The target is a bacterial terminase.

Target sequence: MNLNIKPKKPPKHLSKEGQALWNKLLNEYSIEDEAGLLILSTAMEAFDRMREAQAIIKKEGMQVADRFGQMKAHPLTVTERDSRSAMMQAMKSLNLDLEPLNDRAGRPAGR

Starting minibinder sequence: MSRREWRRAIRAAMAEFARRQAERIIEEEGEDDLSPDDREFVGELADLREELMRMIEEEDRRS

Predicted starting complex, target first:
């Protein structure tokens, strides 16, 4: 059992760029807090989803034909905007968790 | 690491994350070719970075 294990490895589902940024942030800023790393990975996942959606839309066009031949917005347009919002929300949530809490409730172990 | 040092490190990492994502968008799209949505998002990232840097500086002055 490795009692000194820290979540040093980037999540495998992050893009190559996201994994590189994860490693850079860990190494340069010595971030060892597991909750903080999880929120950062959520922000990176959202950014990667946003960029992937953008790339597909650029390739396929802002409008695509539906099954009836009518042009409608590319369905990934919604994914792109939702992912952008999710990234910003993750960053704002992390910043809020850093504030000293005068009324912070105790947390049960293992929860 | 003290709680103050830990908060400073997390905020610095968040600021660098915001800067890097804006940089990636500009590099991939070209500075002169940013769509309105990308330009707005780059601005939001810059605003977030500025706020984080202000909070770091404020806390540094208190220590």
């Amino acid at each position: 059992m490795n009692l000194n294990i820290k979540p040093k490895k980037p999540p495998k589902h992050l893009s190559k760029e996201g994994q590189a940024l994860w490693n850079k942030l860990l190494n340069e800023y010595s971030i060892e807090d597991e909750a903080g790393l999880l929120i950062l990975s959520t922000a990176m996942e959202a950014f990667d989803r946003m960029r992937e959606a953008q790339a597909i839309i650029k390739k396929e066009g802002m409008q695509v034909a539906d099954r009836f031949g009518q042009m409608k917005a590319h369905p990934l347009t919604v994914t792109e905007r939702d992912s952008r919002s999710a990234m910003m929300q993750a960053m704002k949530s992390l910043n809020l968790d850093l504030e000293p809490l005068n009324d912070r409730a105790g947390r049960p172990a293992g929860r | 690491m003290s709680r103050r040092e830990w908060r400073r490190a997390i905020r610095a990492a968040m600021a660098e994350f915001a800067r890097r994502q804006a940089e990636r968008i500009i590099e991939e799209e070209g500075e002169d070719d940013l769509s309105p949505d990308d330009r707005e998002f780059v601005g939001e990232l810059a605003d977030l970075r500025e706020e984080l840097m202000r909070m770091i500086e404020e806390e540094d002055r208190r220590s």

All structures and binding outcomes described here come from computation, not from experiment.

The first variant combines R11Q and M14D in the binder's first helix. Arg11 hydrogen-bonds to target Asn95, touches Leu98 and forms a salt bridge with Glu99, while Met14 lies against target Met91, Leu94 and Asn95. The result is a large predicted loss. No reliable binding mode emerges, plausibly because a salt bridge is removed and a carboxylate is placed against nonpolar side chains.

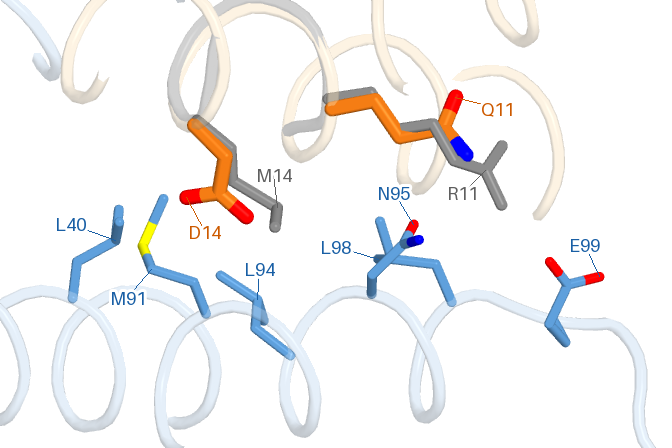
M14D and R11Q overlaid on the earlier pose near target Met91, Leu94, Asn95 and Glu99, with old side chains gray, new ones orange and target residues blue. Throughout, dashed lines are the polar contacts of just the one model drawn; the text goes by what most predictions agree on, which may be fewer bonds.

D37P and L45F alter the second helix, where Asp37 grazes target Arg84 and Leu45 grazes target Met87 and Met88. This variant scores far below the baseline. Its placement is uncertain; proline may disturb the helix, or phenylalanine may crowd the interface.

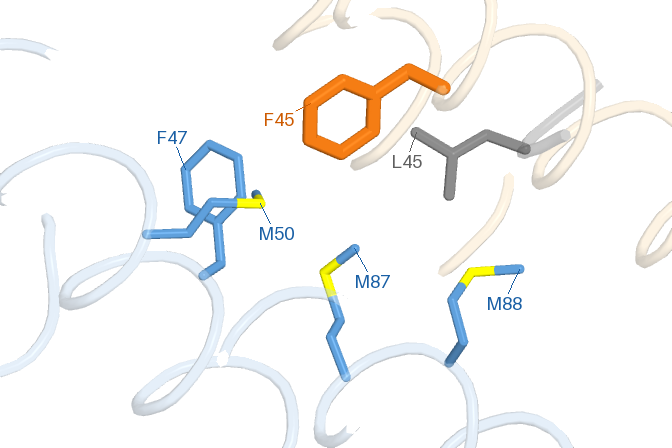
L45F near target Phe47, Met50, Met87 and Met88.

Q21A shortens a binder glutamine that rests on target Phe47. It is predicted to bind much more tightly and becomes the baseline. Ala21 keeps the Phe47 contact, and binder Ile25 now also reaches target Arg51. A methyl group probably fits beside the aromatic ring without the cost of burying a polar amide, and alanine also favors the helix.

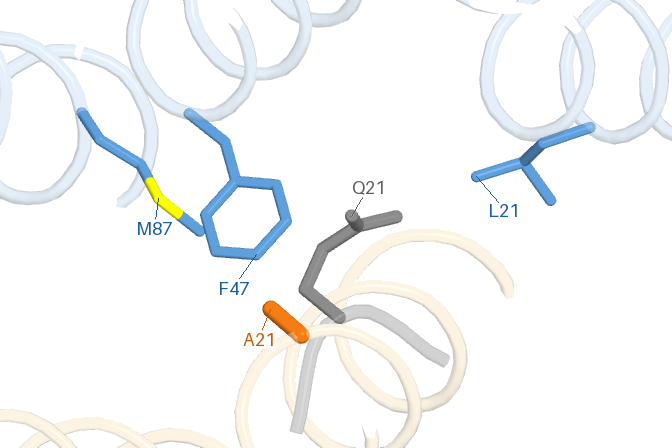
Q21A beside target Leu21, Phe47 and Met87.

F17V and F41I replace both binder phenylalanines. Phe17 contacts target Leu21, Ala43, Met44, Phe47, Met87 and Met91, and Phe41 contacts target Met50, Arg84, Met87 and Met88. The pair underperforms heavily in silico. Val17 retains only Leu21 and Met91, and Ile41 only Met50 and Arg84, suggesting that these β-branched residues leave the methionine-rich surface underfilled.

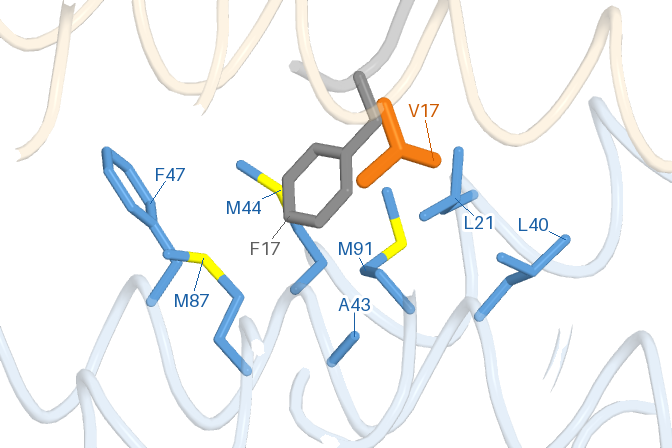
F17V among target Leu21, Met44, Phe47, Met87 and Met91.

A12M and D37W enlarge residues that only brush target Tyr29 and Arg84, respectively. The variant is inferior by the score. Met12 settles against Tyr29, and Trp37 meets target Met50, Glu80 and Arg84, with a backbone hydrogen bond to the arginine. Binder Glu40 and Glu44 also pair with Arg84. These added contacts do not explain the decline.

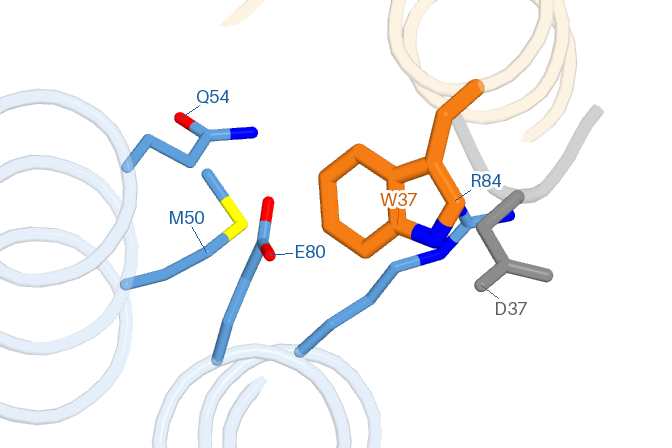
D37W near target Met50, Gln54, Glu80 and Arg84.

I25M changes the residue lying on target Phe47 and Arg51, and F41V removes the ring spanning target Met50, Arg84, Met87 and Met88. A large predicted loss follows. Met25 adds a contact with Met50, but Val41, like isoleucine before it, no longer reaches Met87 or Met88. Position 41 is the likelier cause, although neither mutation is tested alone.

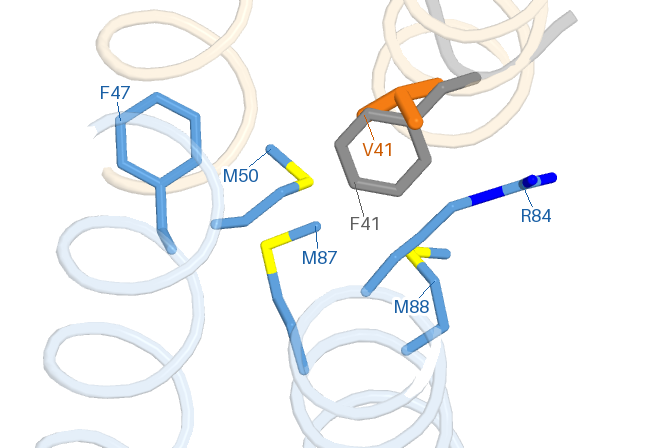
F41V facing target Met50, Arg84, Met87 and Met88.

R11L replaces the arginine linked to target Asn95, Leu98 and Glu99, and F17Y adds a hydroxyl to the ring in the hydrophobic patch around target Met44 and Met91. The variant is predicted to bind far more weakly. Leu11 loses the polar links and only skims Leu98, while Tyr17 gives up Ala43 and Met91. Either the missing salt bridge or a hydroxyl in nonpolar surroundings could be responsible.

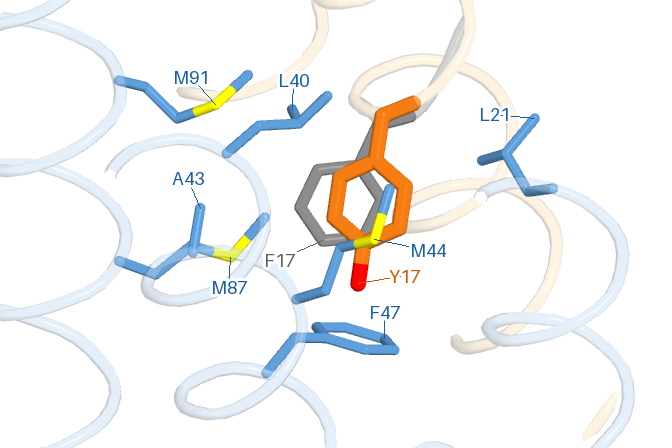
F17Y near target Leu21, Ala43, Met44, Met87 and Met91.

A9G removes a methyl group touching target Tyr29, and F17W enlarges the ring in that same hydrophobic patch. Together they score below the baseline. Gly9 hardly meets Tyr29, Trp17 loses target Ala43, and the binder shifts, drawing its Ile10 off target Leu94. The indole may be too bulky, and glycine may loosen the helix.

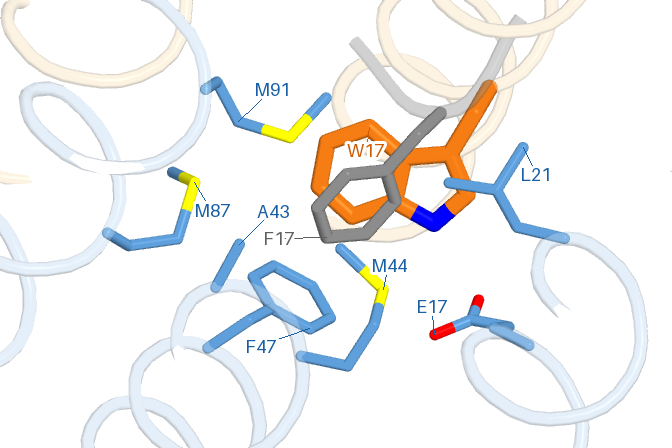
F17W among target Leu21, Ala43, Met44, Phe47 and Met91.

W6R replaces a tryptophan lying against target Ile31, Asp33 and Leu98, and E27R reverses the charge of a residue with no stable target contact. This variant outperforms the baseline in silico, and both mutations are carried forward. Arg6 keeps only Asp33, which binder Ile10 now also touches, and Arg27 just reaches target Glu17. Each arginine sits near an acidic residue, so charge complementarity is a plausible explanation, though their contributions cannot be separated.

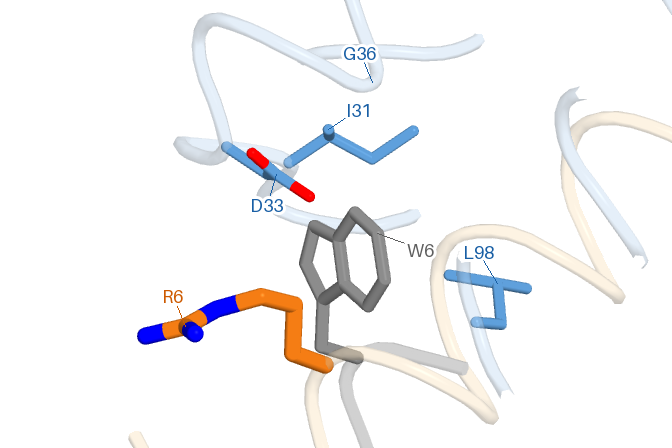
W6R near target Ile31, Asp33 and Leu98.

R20P substitutes an arginine that touches target Leu21 and the like-charged Lys24. It is far inferior by the score. No dependable complex is modelled, probably because proline lacks the backbone NH needed in the middle of a helix.

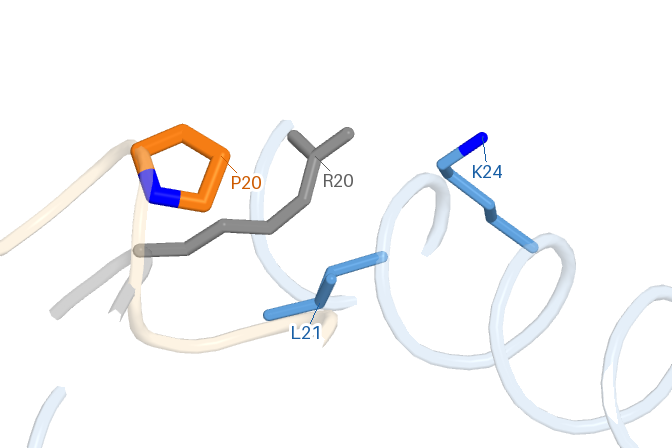
R20P overlaid on the earlier pose beside target Leu21 and Lys24.

A13Y and F17W add bulk on neighboring helical turns. Ala13 touches target Leu25 and Tyr29, and Phe17 touches target Leu21, Ala43, Met44, Met87 and Met91. The variant falls far below the baseline in silico. Tyr13 reaches target Leu21, Leu25, Leu40 and Met44, while Trp17 trades Ala43 for Phe47. With both rings pressing on Leu21 and Met44, crowding may outweigh the extra contact.

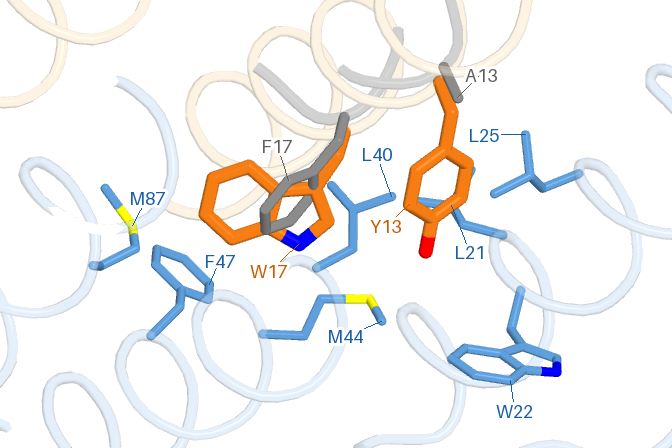
F17W and A13Y near target Leu21, Leu25, Leu40 and Met44.

F41Y adds a hydroxyl to the ring contacting target Met50, Arg84, Met87 and Met88. The outcome is a predicted loss. Tyr41 keeps those partners, adds target Phe47 and hydrogen-bonds to the Arg84 backbone. The contacts alone do not account for this, but the new bond may not repay the cost of stripping water from the hydroxyl.

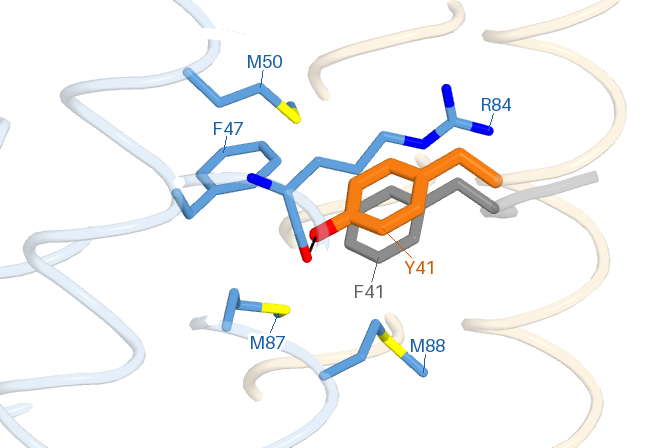
F41Y among target Phe47, Met50, Arg84, Met87 and Met88.

I25D changes the isoleucine on target Phe47 and Arg51, and R27N removes the arginine grazing target Glu17. Much weaker binding is predicted. The binder finds no well-defined position. Aspartate is likely a poor partner for the Phe47 ring, and asparagine gives up any charge attraction to Glu17.

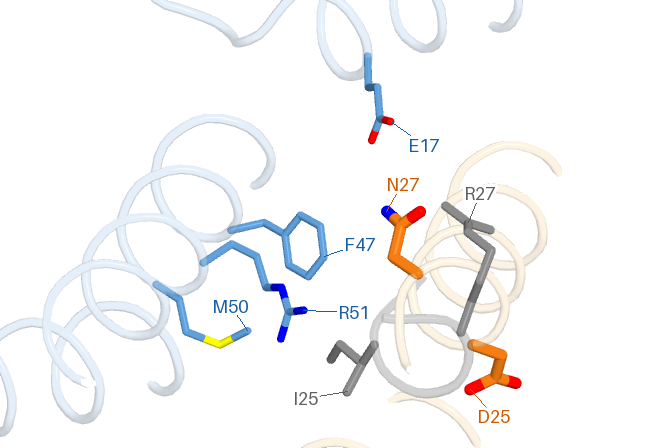
I25D and R27N overlaid on the earlier pose near target Glu17, Phe47 and Arg51.

F17L replaces the ring contacting target Leu21, Ala43, Met44, Met87 and Met91, and R20A trims the arginine beside target Leu21 and Lys24. The pair scores above the baseline and takes its place. Leu17 holds all of those methionines, and Ala20 still covers Leu21. Binder Glu16 and Arg27 now form salt bridges with target Lys24 and Glu17, respectively. Removing Arg20 may relieve repulsion, although binder Arg19 now lies near Lys24, and leucine appears to reach where valine could not. Neither mutation can be credited alone.

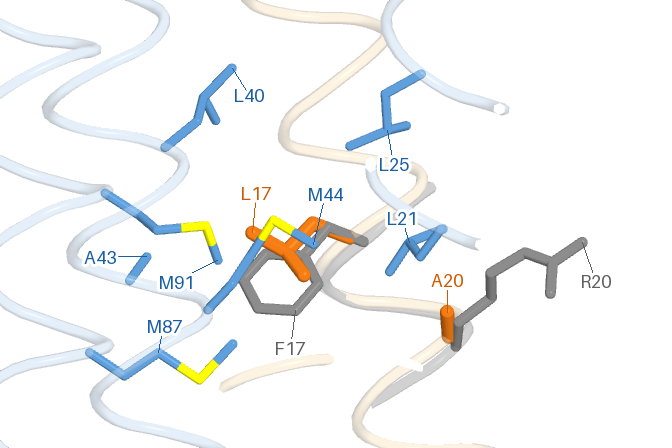
F17L and R20A near target Leu21, Met44, Met87 and Met91.

F41W enlarges the ring set among target Phe47, Met50, Arg84, Met87 and Met88. It underperforms by a wide margin in silico. Trp41 loses Phe47 while keeping the rest. Together with the isoleucine, valine and tyrosine variants, this suggests a site closely matched to phenylalanine in size and polarity.

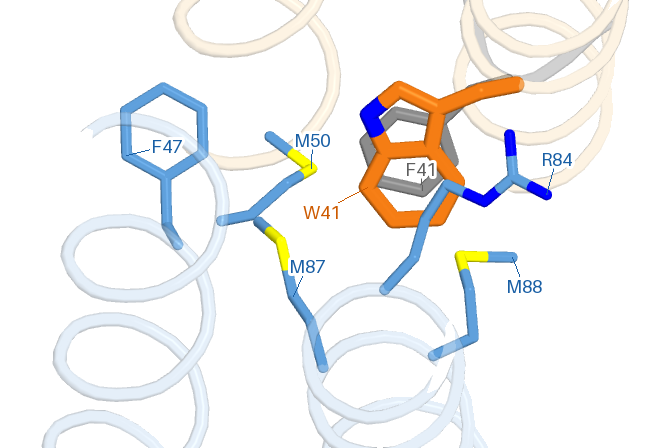
F41W among target Phe47, Met50, Arg84, Met87 and Met88.

R7E and E28R each reverse a charge. Arg7 rests on target Leu98, while Glu28 forms a salt bridge with target Arg51 and lies near target Glu17. The predicted loss is large. Glu7 keeps Leu98, and Arg28 hydrogen-bonds to target Gln54 but brings positive charge next to Arg51. The binder's Glu29 and Arg11 also lose their salt bridges to target Arg51 and Glu99, and its Phe41 leaves target Phe47. Disrupted charge pairing is the likely cause.

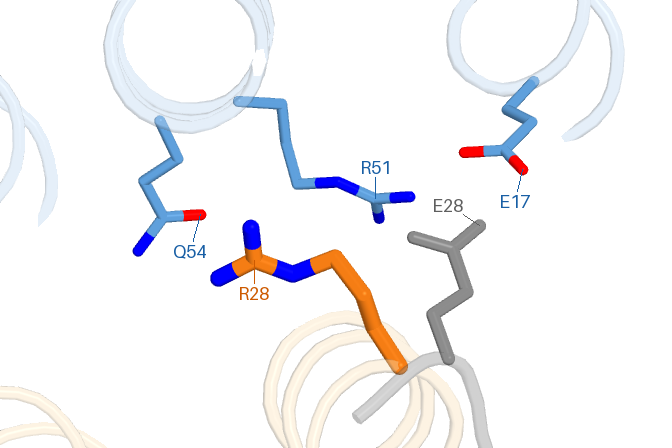
E28R near target Glu17, Arg51 and Gln54.

The best design carries W6R, F17L, R20A, Q21A and E27R. It scores far above the starting minibinder, and its interface is modelled with confidence.

Final sequence: MSRRERRRAIRAAMAELARAAAERIIREEGEDDLSPDDREFVGELADLREELMRMIEEEDRRS

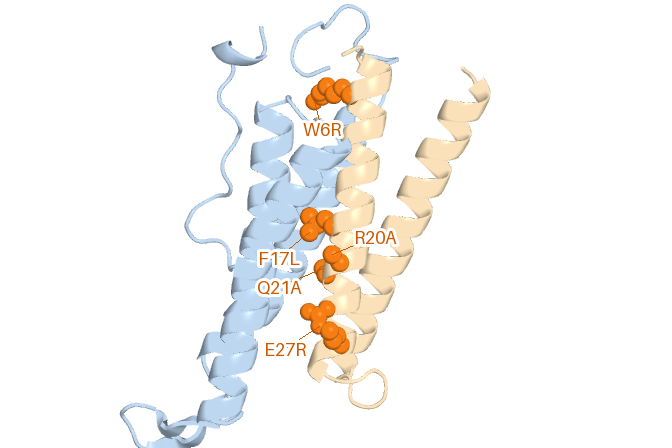
The final complex, with the target pale blue, the binder pale orange and side chains that differ from the start as orange spheres.

The predictions favor a closely fitted nonpolar core on the target's Phe47 and its methionines at 44, 50, 87, 88 and 91. On the binder, this means phenylalanine at 41, a medium-sized hydrophobe such as leucine at 17, and retention of Met14 and Ile25. Alanine suits positions 20 and 21, against target Leu21 and Phe47. The clearest single-mutation evidence supports Ala21 and Phe41.

Around this core, the predictions favor complementary charges: binder Arg6, Arg11 and Arg27 opposite target Asp33, Glu99 and Glu17, and binder Glu16, Glu28 and Glu29 opposite target Lys24 and Arg51. They disfavor proline within the helices, tyrosine or tryptophan at 41 and, on the evidence of paired mutations, those same rings at 17, β-branched residues at 17 or 41, aspartate at 14 or 25, and arginine at 28. Extra contacts from larger side chains are not in themselves a sign of a predicted gain.